Designing a minibinder against a nuclear transport factor 2 family protein

The starting design is a helical minibinder of 67 residues, and its target is a nuclear transport factor 2 family protein from Actinomycetota. All structures and binding outcomes here are computed, not measured.

Target sequence: MANVLEDIKAIEQLKYRYFRAGDTRNWGLLEATLDPDIRASYGNGLEFDSAAELVETVRKAMDNSRLTVHFAHHPEIDVDGDEASGTWLLRFRSVQKANRQLVEGAGIYTDEYRRGADGTWRISRTMLERLYEFQTSFDDTPSFELTADHLAD

Starting design: SAPAELQARIREGIEILKNESPEARRAIKAGVMDLVDEYQRLKNDPDMTPEIKSELLELMVLDSNTV

Predicted structure:
């Protein structure tokens, strides 16, 4: 029972690394958060059944025209031995420089986690249920100015 | 071929979502599910390649704004 609290903390840190990896375009870190056989569903038929395919697809889609940040909130995590589950509130923002939009949205992740033989927790299943999303054009807010962009890629 | 035509439409969508105005982007958002449906109809066609699936997934990530 004492190890359950340590596992909950490790799983929280795991999910934070998943988002930091994507937001900083650290694809090796992103893949390290995932079970190689991950089952992922992001809605509208966007699904993956391998970490390699998921990471490569996201790498190809991301370029320096989009700056993202993801916020993971309110996790409810249950641990059962080497398996665990969790729900998370997502908030995200995407600054889309080429098409001149600010996108914001929210959703609920329902995840499963597995502890590997090396003792490391990884995301084995993730499902994003989207709650809302909105966008605004920079052309409708003439005072908008992106005054710094420190990601180089 | 039908798979090659699908691939060209997918690539056009990727370019729009990466480089076009918000108006152009909104115009193709409703069409992404049509491309998914066409892929499902063609997925056993002998001219289908793994690259077409990979490019469709890339388009869908762009259209979804987040994963």

Helix 3 of the binder lies along the target, with Leu57, Met60, Val61 and Leu62 covering a patch that includes target Leu46, Phe48 and Ala61. The binder's tail, Asn65 to Val67, makes hydrogen bonds among target Tyr18, His70, Gln96, Tyr109 and Arg130. The end of helix 1 and the start of helix 2 sit near target Arg66 and Gln101. Each mutant is made from, and compared with, the best design so far, called the parent.

1. With leucine 62 to glutamate and threonine 66 to glutamine, predicted binding drops sharply. Glu62 still touches target Ala61 but loses the backbone hydrogen bond to target Arg66. Gln66 stays against target Phe92 but gives up the bonds to target His70 and Arg130. Either loss could be responsible.

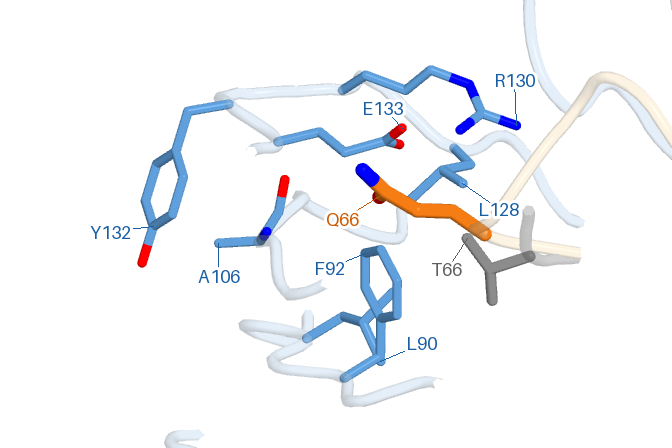
Threonine 66 (gray) to glutamine (orange), with target residues in blue, including Phe92, Leu128 and Arg130. Throughout, dashed lines are the polar contacts of just the one model drawn; the discussion ignores those that don't recur across predictions.

2. The mutant with serine 54 to aspartate and methionine 60 to threonine is predicted to perform far worse than the parent. Asp54 trades a hydrogen bond to target Lys60 for a place near the like charge of target Glu53. The shorter Thr60 reaches target Leu46 but no longer Gly45. Repulsion and thinner packing may both contribute.

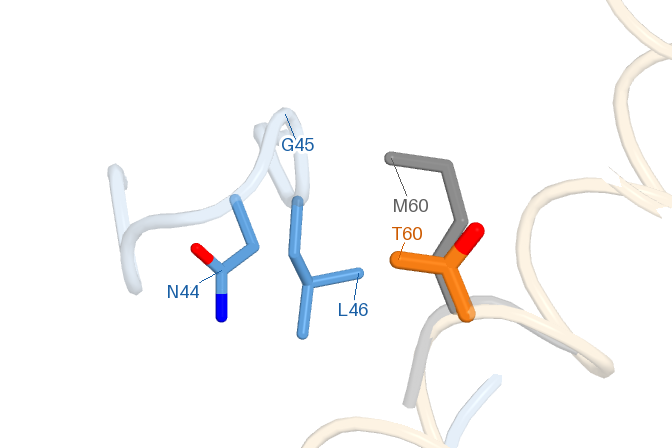
Methionine 60 to threonine, beside target Asn44, Gly45 and Leu46.

3. The model says that serine 64 to aspartate with valine 67 to methionine leaves the interface about as strong as before. Asp64 forms a salt bridge with target Arg130. Met67 adds contact with target Leu46 but loses the backbone bonds to target Tyr18 and Tyr109. Gains and losses may cancel, and the parent is kept.

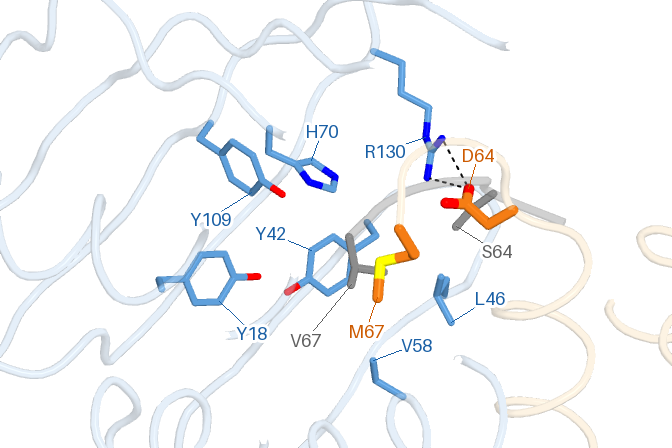
Serine 64 to aspartate and valine 67 to methionine, with target Tyr42, Leu46 and Arg130.

4. For proline 22 to histidine with serine 54 to glutamate, predicted affinity is similar to the parent's. His22 only grazes target Gln101, where proline rested. Glu54 pairs with target Lys60, a salt bridge that the shorter aspartate does not make, presumably for lack of reach. Neither mutation is retained.

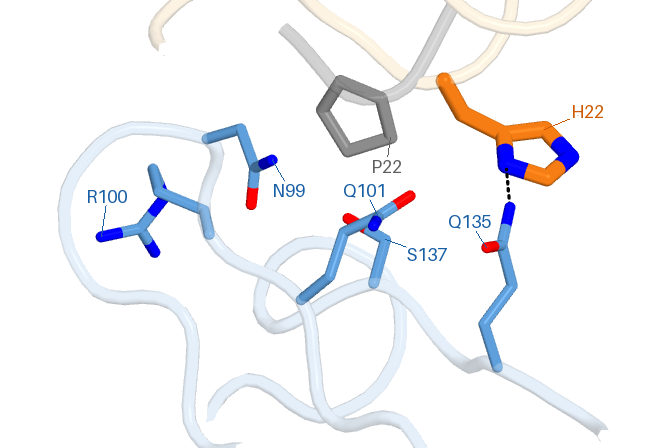
Proline 22 to histidine, near target Gln101 and Gln135.

5. Changing asparagine 65 to glycine and threonine 66 to serine leaves a weaker predicted binder. Ser66 keeps threonine's hydroxyl and its contacts. Gly65, having no side chain, loses the hydrogen bonds to target Gln96 and Glu133 and most of the packing against target Phe92 and Val103, making it the likelier cause.

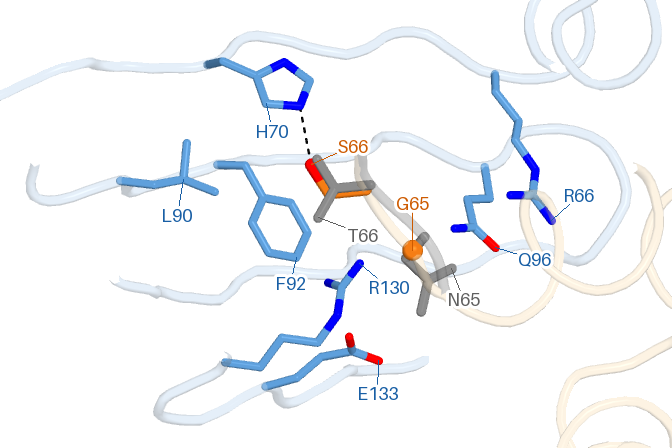
Asparagine 65 to glycine and threonine 66 to serine, with target His70, Phe92 and Gln96.

6. Modelled here are arginine 25 to valine and asparagine 65 to glycine, which together appear to leave binding unaffected. Gly65 sheds the same contacts as before. Val25 gives up hydrogen bonds to target Gln96 and Gln101, but rests on target Asn99 and removes a positive charge near target Arg66. That relief may offset the glycine. The parent stays.

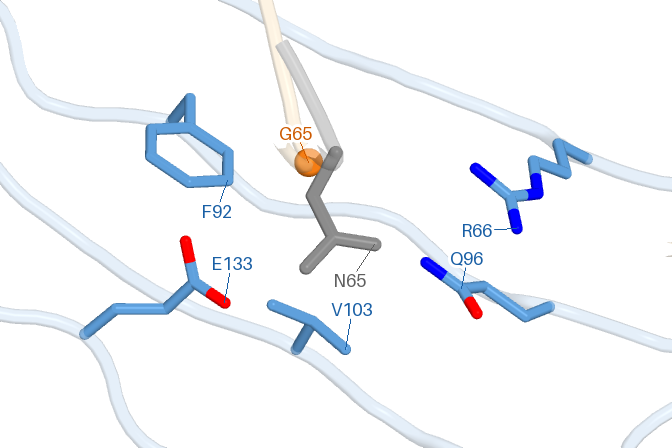
Asparagine 65 to glycine, among target Phe92, Gln96, Val103 and Glu133.

7. With leucine 57 to glutamate and leucine 62 to lysine, computed binding falls steeply. Glu57 loses the packing against target Phe48 and brings a negative charge close to target Glu53. Lys62 preserves leucine's contacts, which points toward position 57, although binder Leu17 and Lys18 also lose hydrogen bonds.

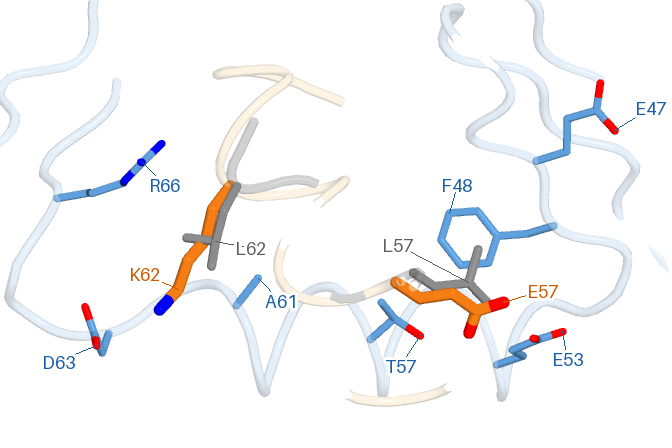
Leucine 57 to glutamate and leucine 62 to lysine, with target Phe48, Glu53, Ala61 and Arg66.

8. The mutant with arginine 25 to threonine and serine 64 to glutamine is predicted to outperform the parent. Ser64 offered only a backbone bond to target Arg130. The longer Gln64 keeps it, adds hydrogen bonds to that arginine and the backbone of target Gly43, and lies against target Leu46. Thr25 makes little contact but removes the like charge beside target Arg66. Both may help, and this mutant becomes the parent.

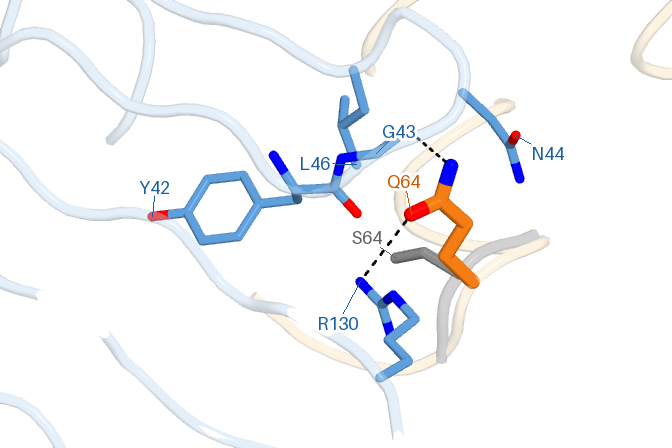
Serine 64 to glutamine, with target Gly43, Leu46 and Arg130.

9. According to the model, proline 22 to arginine with glutamate 23 to aspartate leaves interface strength much the same. Arg22 exchanges contact with target Gln101 for target Ser137 and a salt bridge to target Asp140, while position 23 has no stable contact in either form. The new charge pair brings no evident net benefit, and the parent stands.

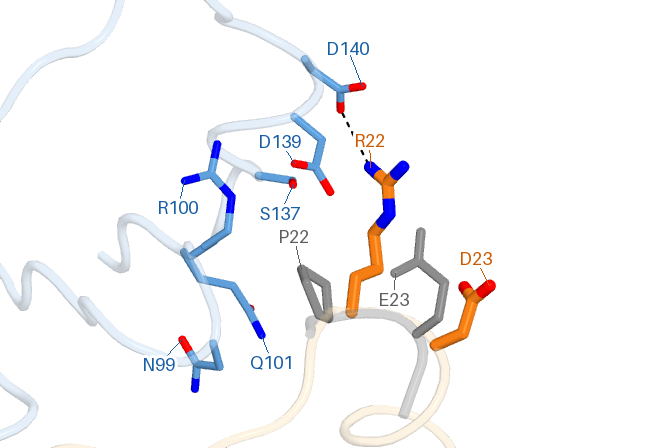
Proline 22 to arginine and glutamate 23 to aspartate, with target Gln101, Ser137 and Asp140.

10. For glutamate 20 to isoleucine with leucine 62 to glutamate, predicted affinity is far lower. In the parent, Glu20 hardly meets the target, whereas Leu62 lies against target Ala61 and Arg66. The mutant cannot be placed reliably, so its contacts offer no explanation, though Glu62 is shared with mutant 1.

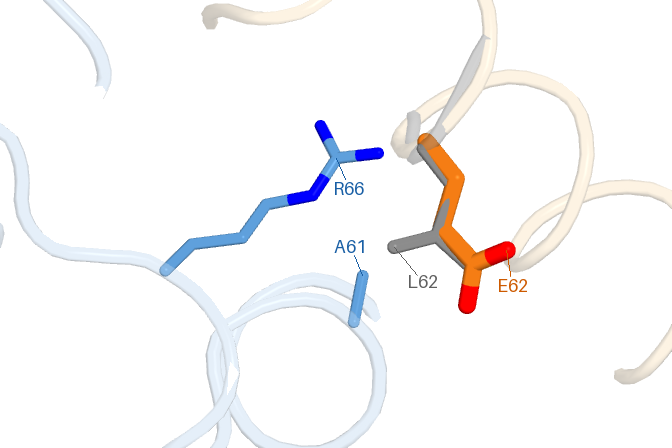
Leucine 62 to glutamate, with target Ala61 and Arg66.

11. Changing glutamate 20 to leucine and valine 61 to serine is expected to give a much weaker binder. Position 20 remains at the fringe. Val61 sat against target Leu46 and Ala61, which the small, polar serine scarcely reaches. Lost hydrophobic packing is the probable cost.

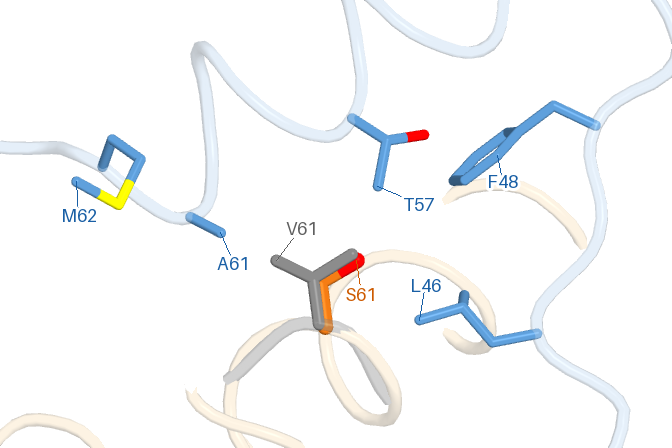
Valine 61 to serine, among target Leu46, Phe48, Thr57 and Ala61.

12. This model carries valine 61 to tryptophan and glutamine 64 to asparagine, and the pair appears to impair binding. Trp61 spreads further than valine, reaching target Tyr42, Phe48 and Met62, but binder Thr66 loses its bonds to target His70 and Arg130. The shorter Asn64 lets go of target Leu46 and keeps only a backbone bond to Arg130. The bulky ring may displace the tail, or the shorter amide may be to blame.

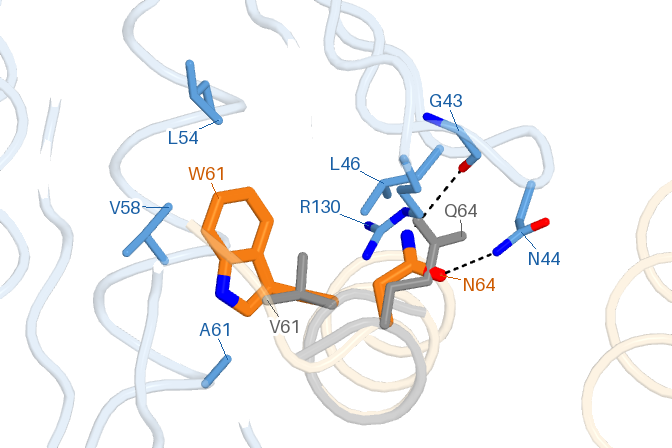
Valine 61 to tryptophan and glutamine 64 to asparagine, with target Gly43, Leu46, Ala61 and Arg130.

13. With asparagine 19 to tyrosine and leucine 62 to tyrosine, predicted binding goes down. Tyr19 settles on target Ala98, and Tyr62 adds a hydrogen bond to the backbone of target Ala61. These gains do not explain the result. The cost may lie with binder Lys18, which shifts from target Lys60 and Asp63 toward Asn99.

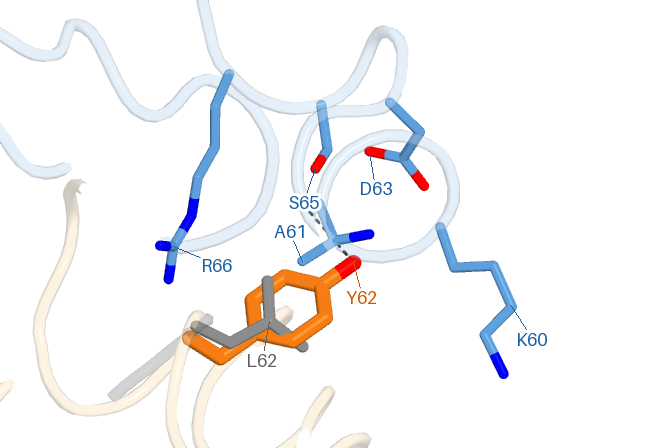
Leucine 62 to tyrosine, near target Lys60, Ala61, Asp63 and Arg66.

14. The mutant with proline 22 to tyrosine and methionine 60 to isoleucine fares worse than the parent in the prediction. Tyr22 moves from target Gln101 to Gln135. Ile60, branched like the earlier threonine, keeps target Leu46 but loses Gly45. Since position 22 has tolerated other large residues, position 60 is the stronger suspect.

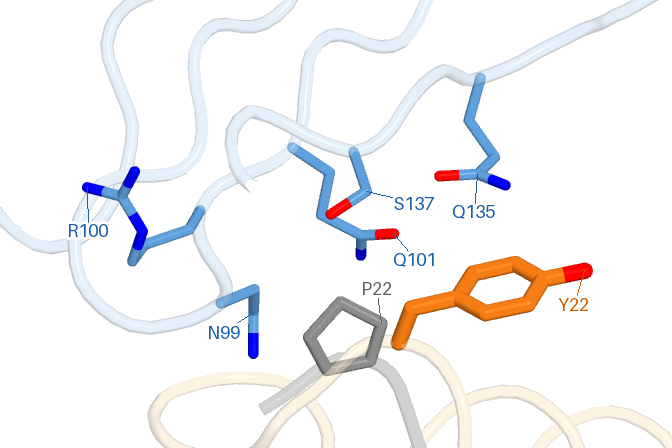
Proline 22 to tyrosine, near target Gln101 and Gln135.

15. The model says that serine 21 to methionine with threonine 66 to glutamate greatly weakens the interface. Position 21 only brushes target Asn99 either way. Glu66 keeps threonine's hydrogen bonds and adds packing, but puts a charge against the hydrophobic target Leu90 and Phe92. Stripping water from that carboxylate may be costly, and binder Lys18, Leu62 and Gln64 also lose some packing.

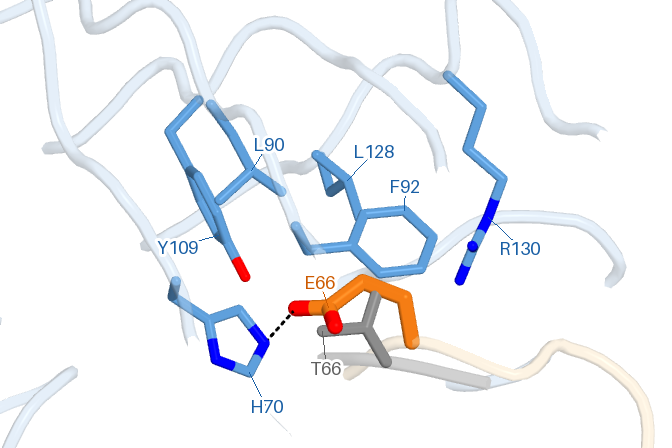
Threonine 66 to glutamate, among target His70, Leu90 and Phe92.

16. For lysine 53 to asparagine with valine 61 to tyrosine, computed affinity is lower than the parent's. Position 53 has only glancing contact with target Glu53 before and after. Tyr61 reaches target Val58 and Met62 but leaves Leu46. Taken with the tryptophan mutant, this suggests a site poorly suited to large rings.

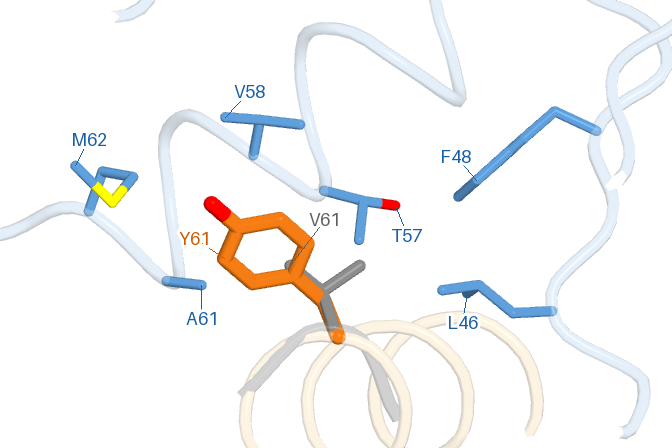
Valine 61 to tyrosine, with target Leu46, Val58, Ala61 and Met62.

17. Changing glutamate 20 to glycine and threonine 25 to valine gives a stronger predicted binder. Both old residues merely skimmed target Asn99. Now Val25 packs against it, the backbones of binder Gly20 and Ile16 bond to it in place of Leu17, and binder Asn19 meets target Ala98. Glycine's flexibility may let the loop settle, while valine offers a methyl in place of a hydroxyl. Their effects cannot be separated, and both pass into the new parent.

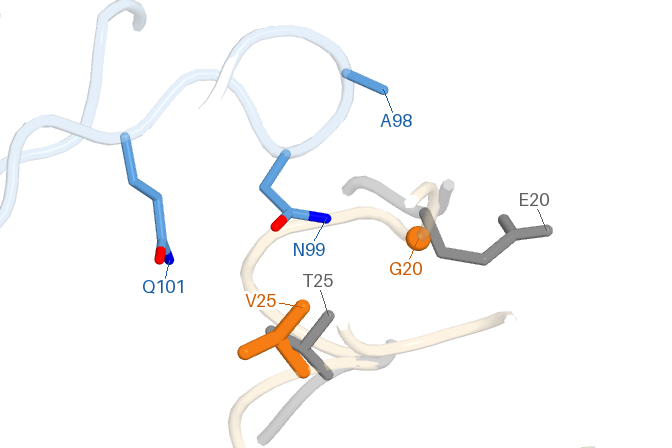
Glutamate 20 to glycine and threonine 25 to valine, with target Ala98, Asn99 and Gln101.

18. Modelled next are proline 22 to aspartate and asparagine 65 to glycine, which appear to impair binding. Gly65 forfeits hydrogen bonds to target Arg66, Gln96 and Glu133. Asp22 replaces proline's packing with a hydrogen bond to target Gln101, and binder Ile16 and Gly20 lose their bonds to target Asn99. Either region could account for the decline.

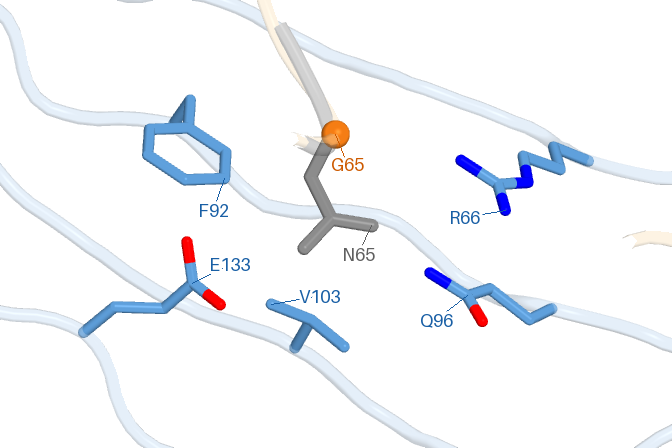
Asparagine 65 to glycine, with target Arg66, Phe92, Gln96 and Glu133.

19. With leucine 17 to tyrosine and glutamate 58 to aspartate, predicted binding goes far down. Tyr17 loses the backbone bond to target Arg66. Asp58 holds the salt bridge to target Lys60 but no longer reaches target Ala61. These modest contact changes do not fully explain so large a fall.

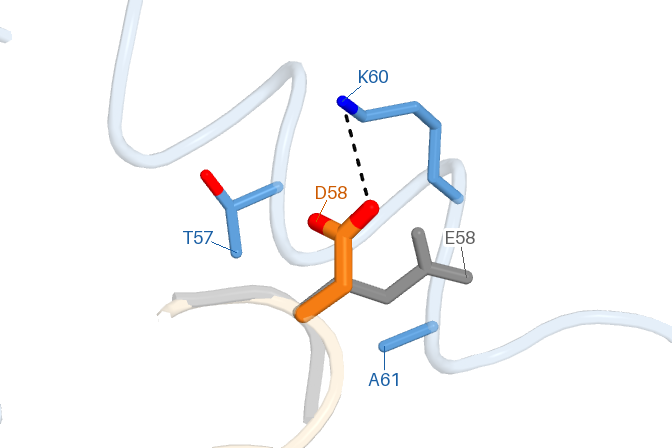
Glutamate 58 to aspartate, beside target Thr57, Lys60 and Ala61.

The best design is mutant 17, which is predicted to bind far better than the start. Its net mutations are glutamate 20 to glycine, arginine 25 to valine and serine 64 to glutamine.

Final design: SAPAELQARIREGIEILKNGSPEAVRAIKAGVMDLVDEYQRLKNDPDMTPEIKSELLELMVLDQNTV

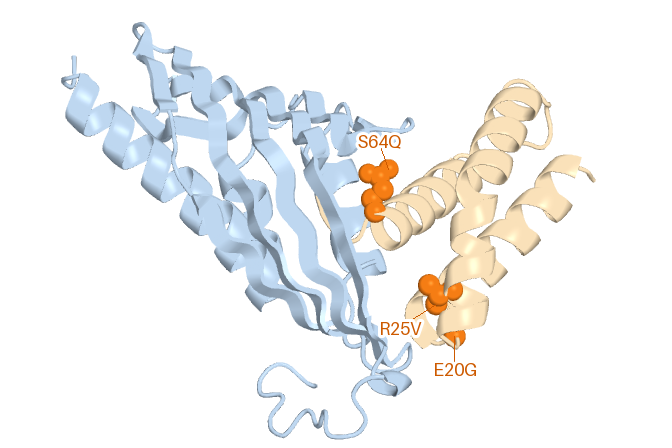
The final complex, with the target pale blue, the binder pale orange and the side chains that differ from the start as orange spheres.

What does this target want from a binder? Because the mutations come in pairs, preferences at single positions are inferences. On helix 3, the predictions favor nonpolar side chains of fitting size over target Leu46, Phe48 and Ala61: leucine at 57 and 62, unbranched methionine at 60 and compact valine at 61. Alongside them, binder Glu58 pairs with target Lys60.

Toward the tail, they favor neutral hydrogen-bonding residues: glutamine at 64 to span target Gly43 and Arg130, asparagine at 65 for target Gln96 and Glu133, and threonine at 66 for target His70 and Phe92. Near target Asn99, they favor glycine at 20 together with a small, uncharged valine at 25, and Leu17 left in place.

The predictions argue against charges at binder positions 57, 62 and 66, serine at 61, aromatic rings at 61 or 62, shorter side chains at 58, 60 or 65, and probably a positive charge at 25 beside target Arg66.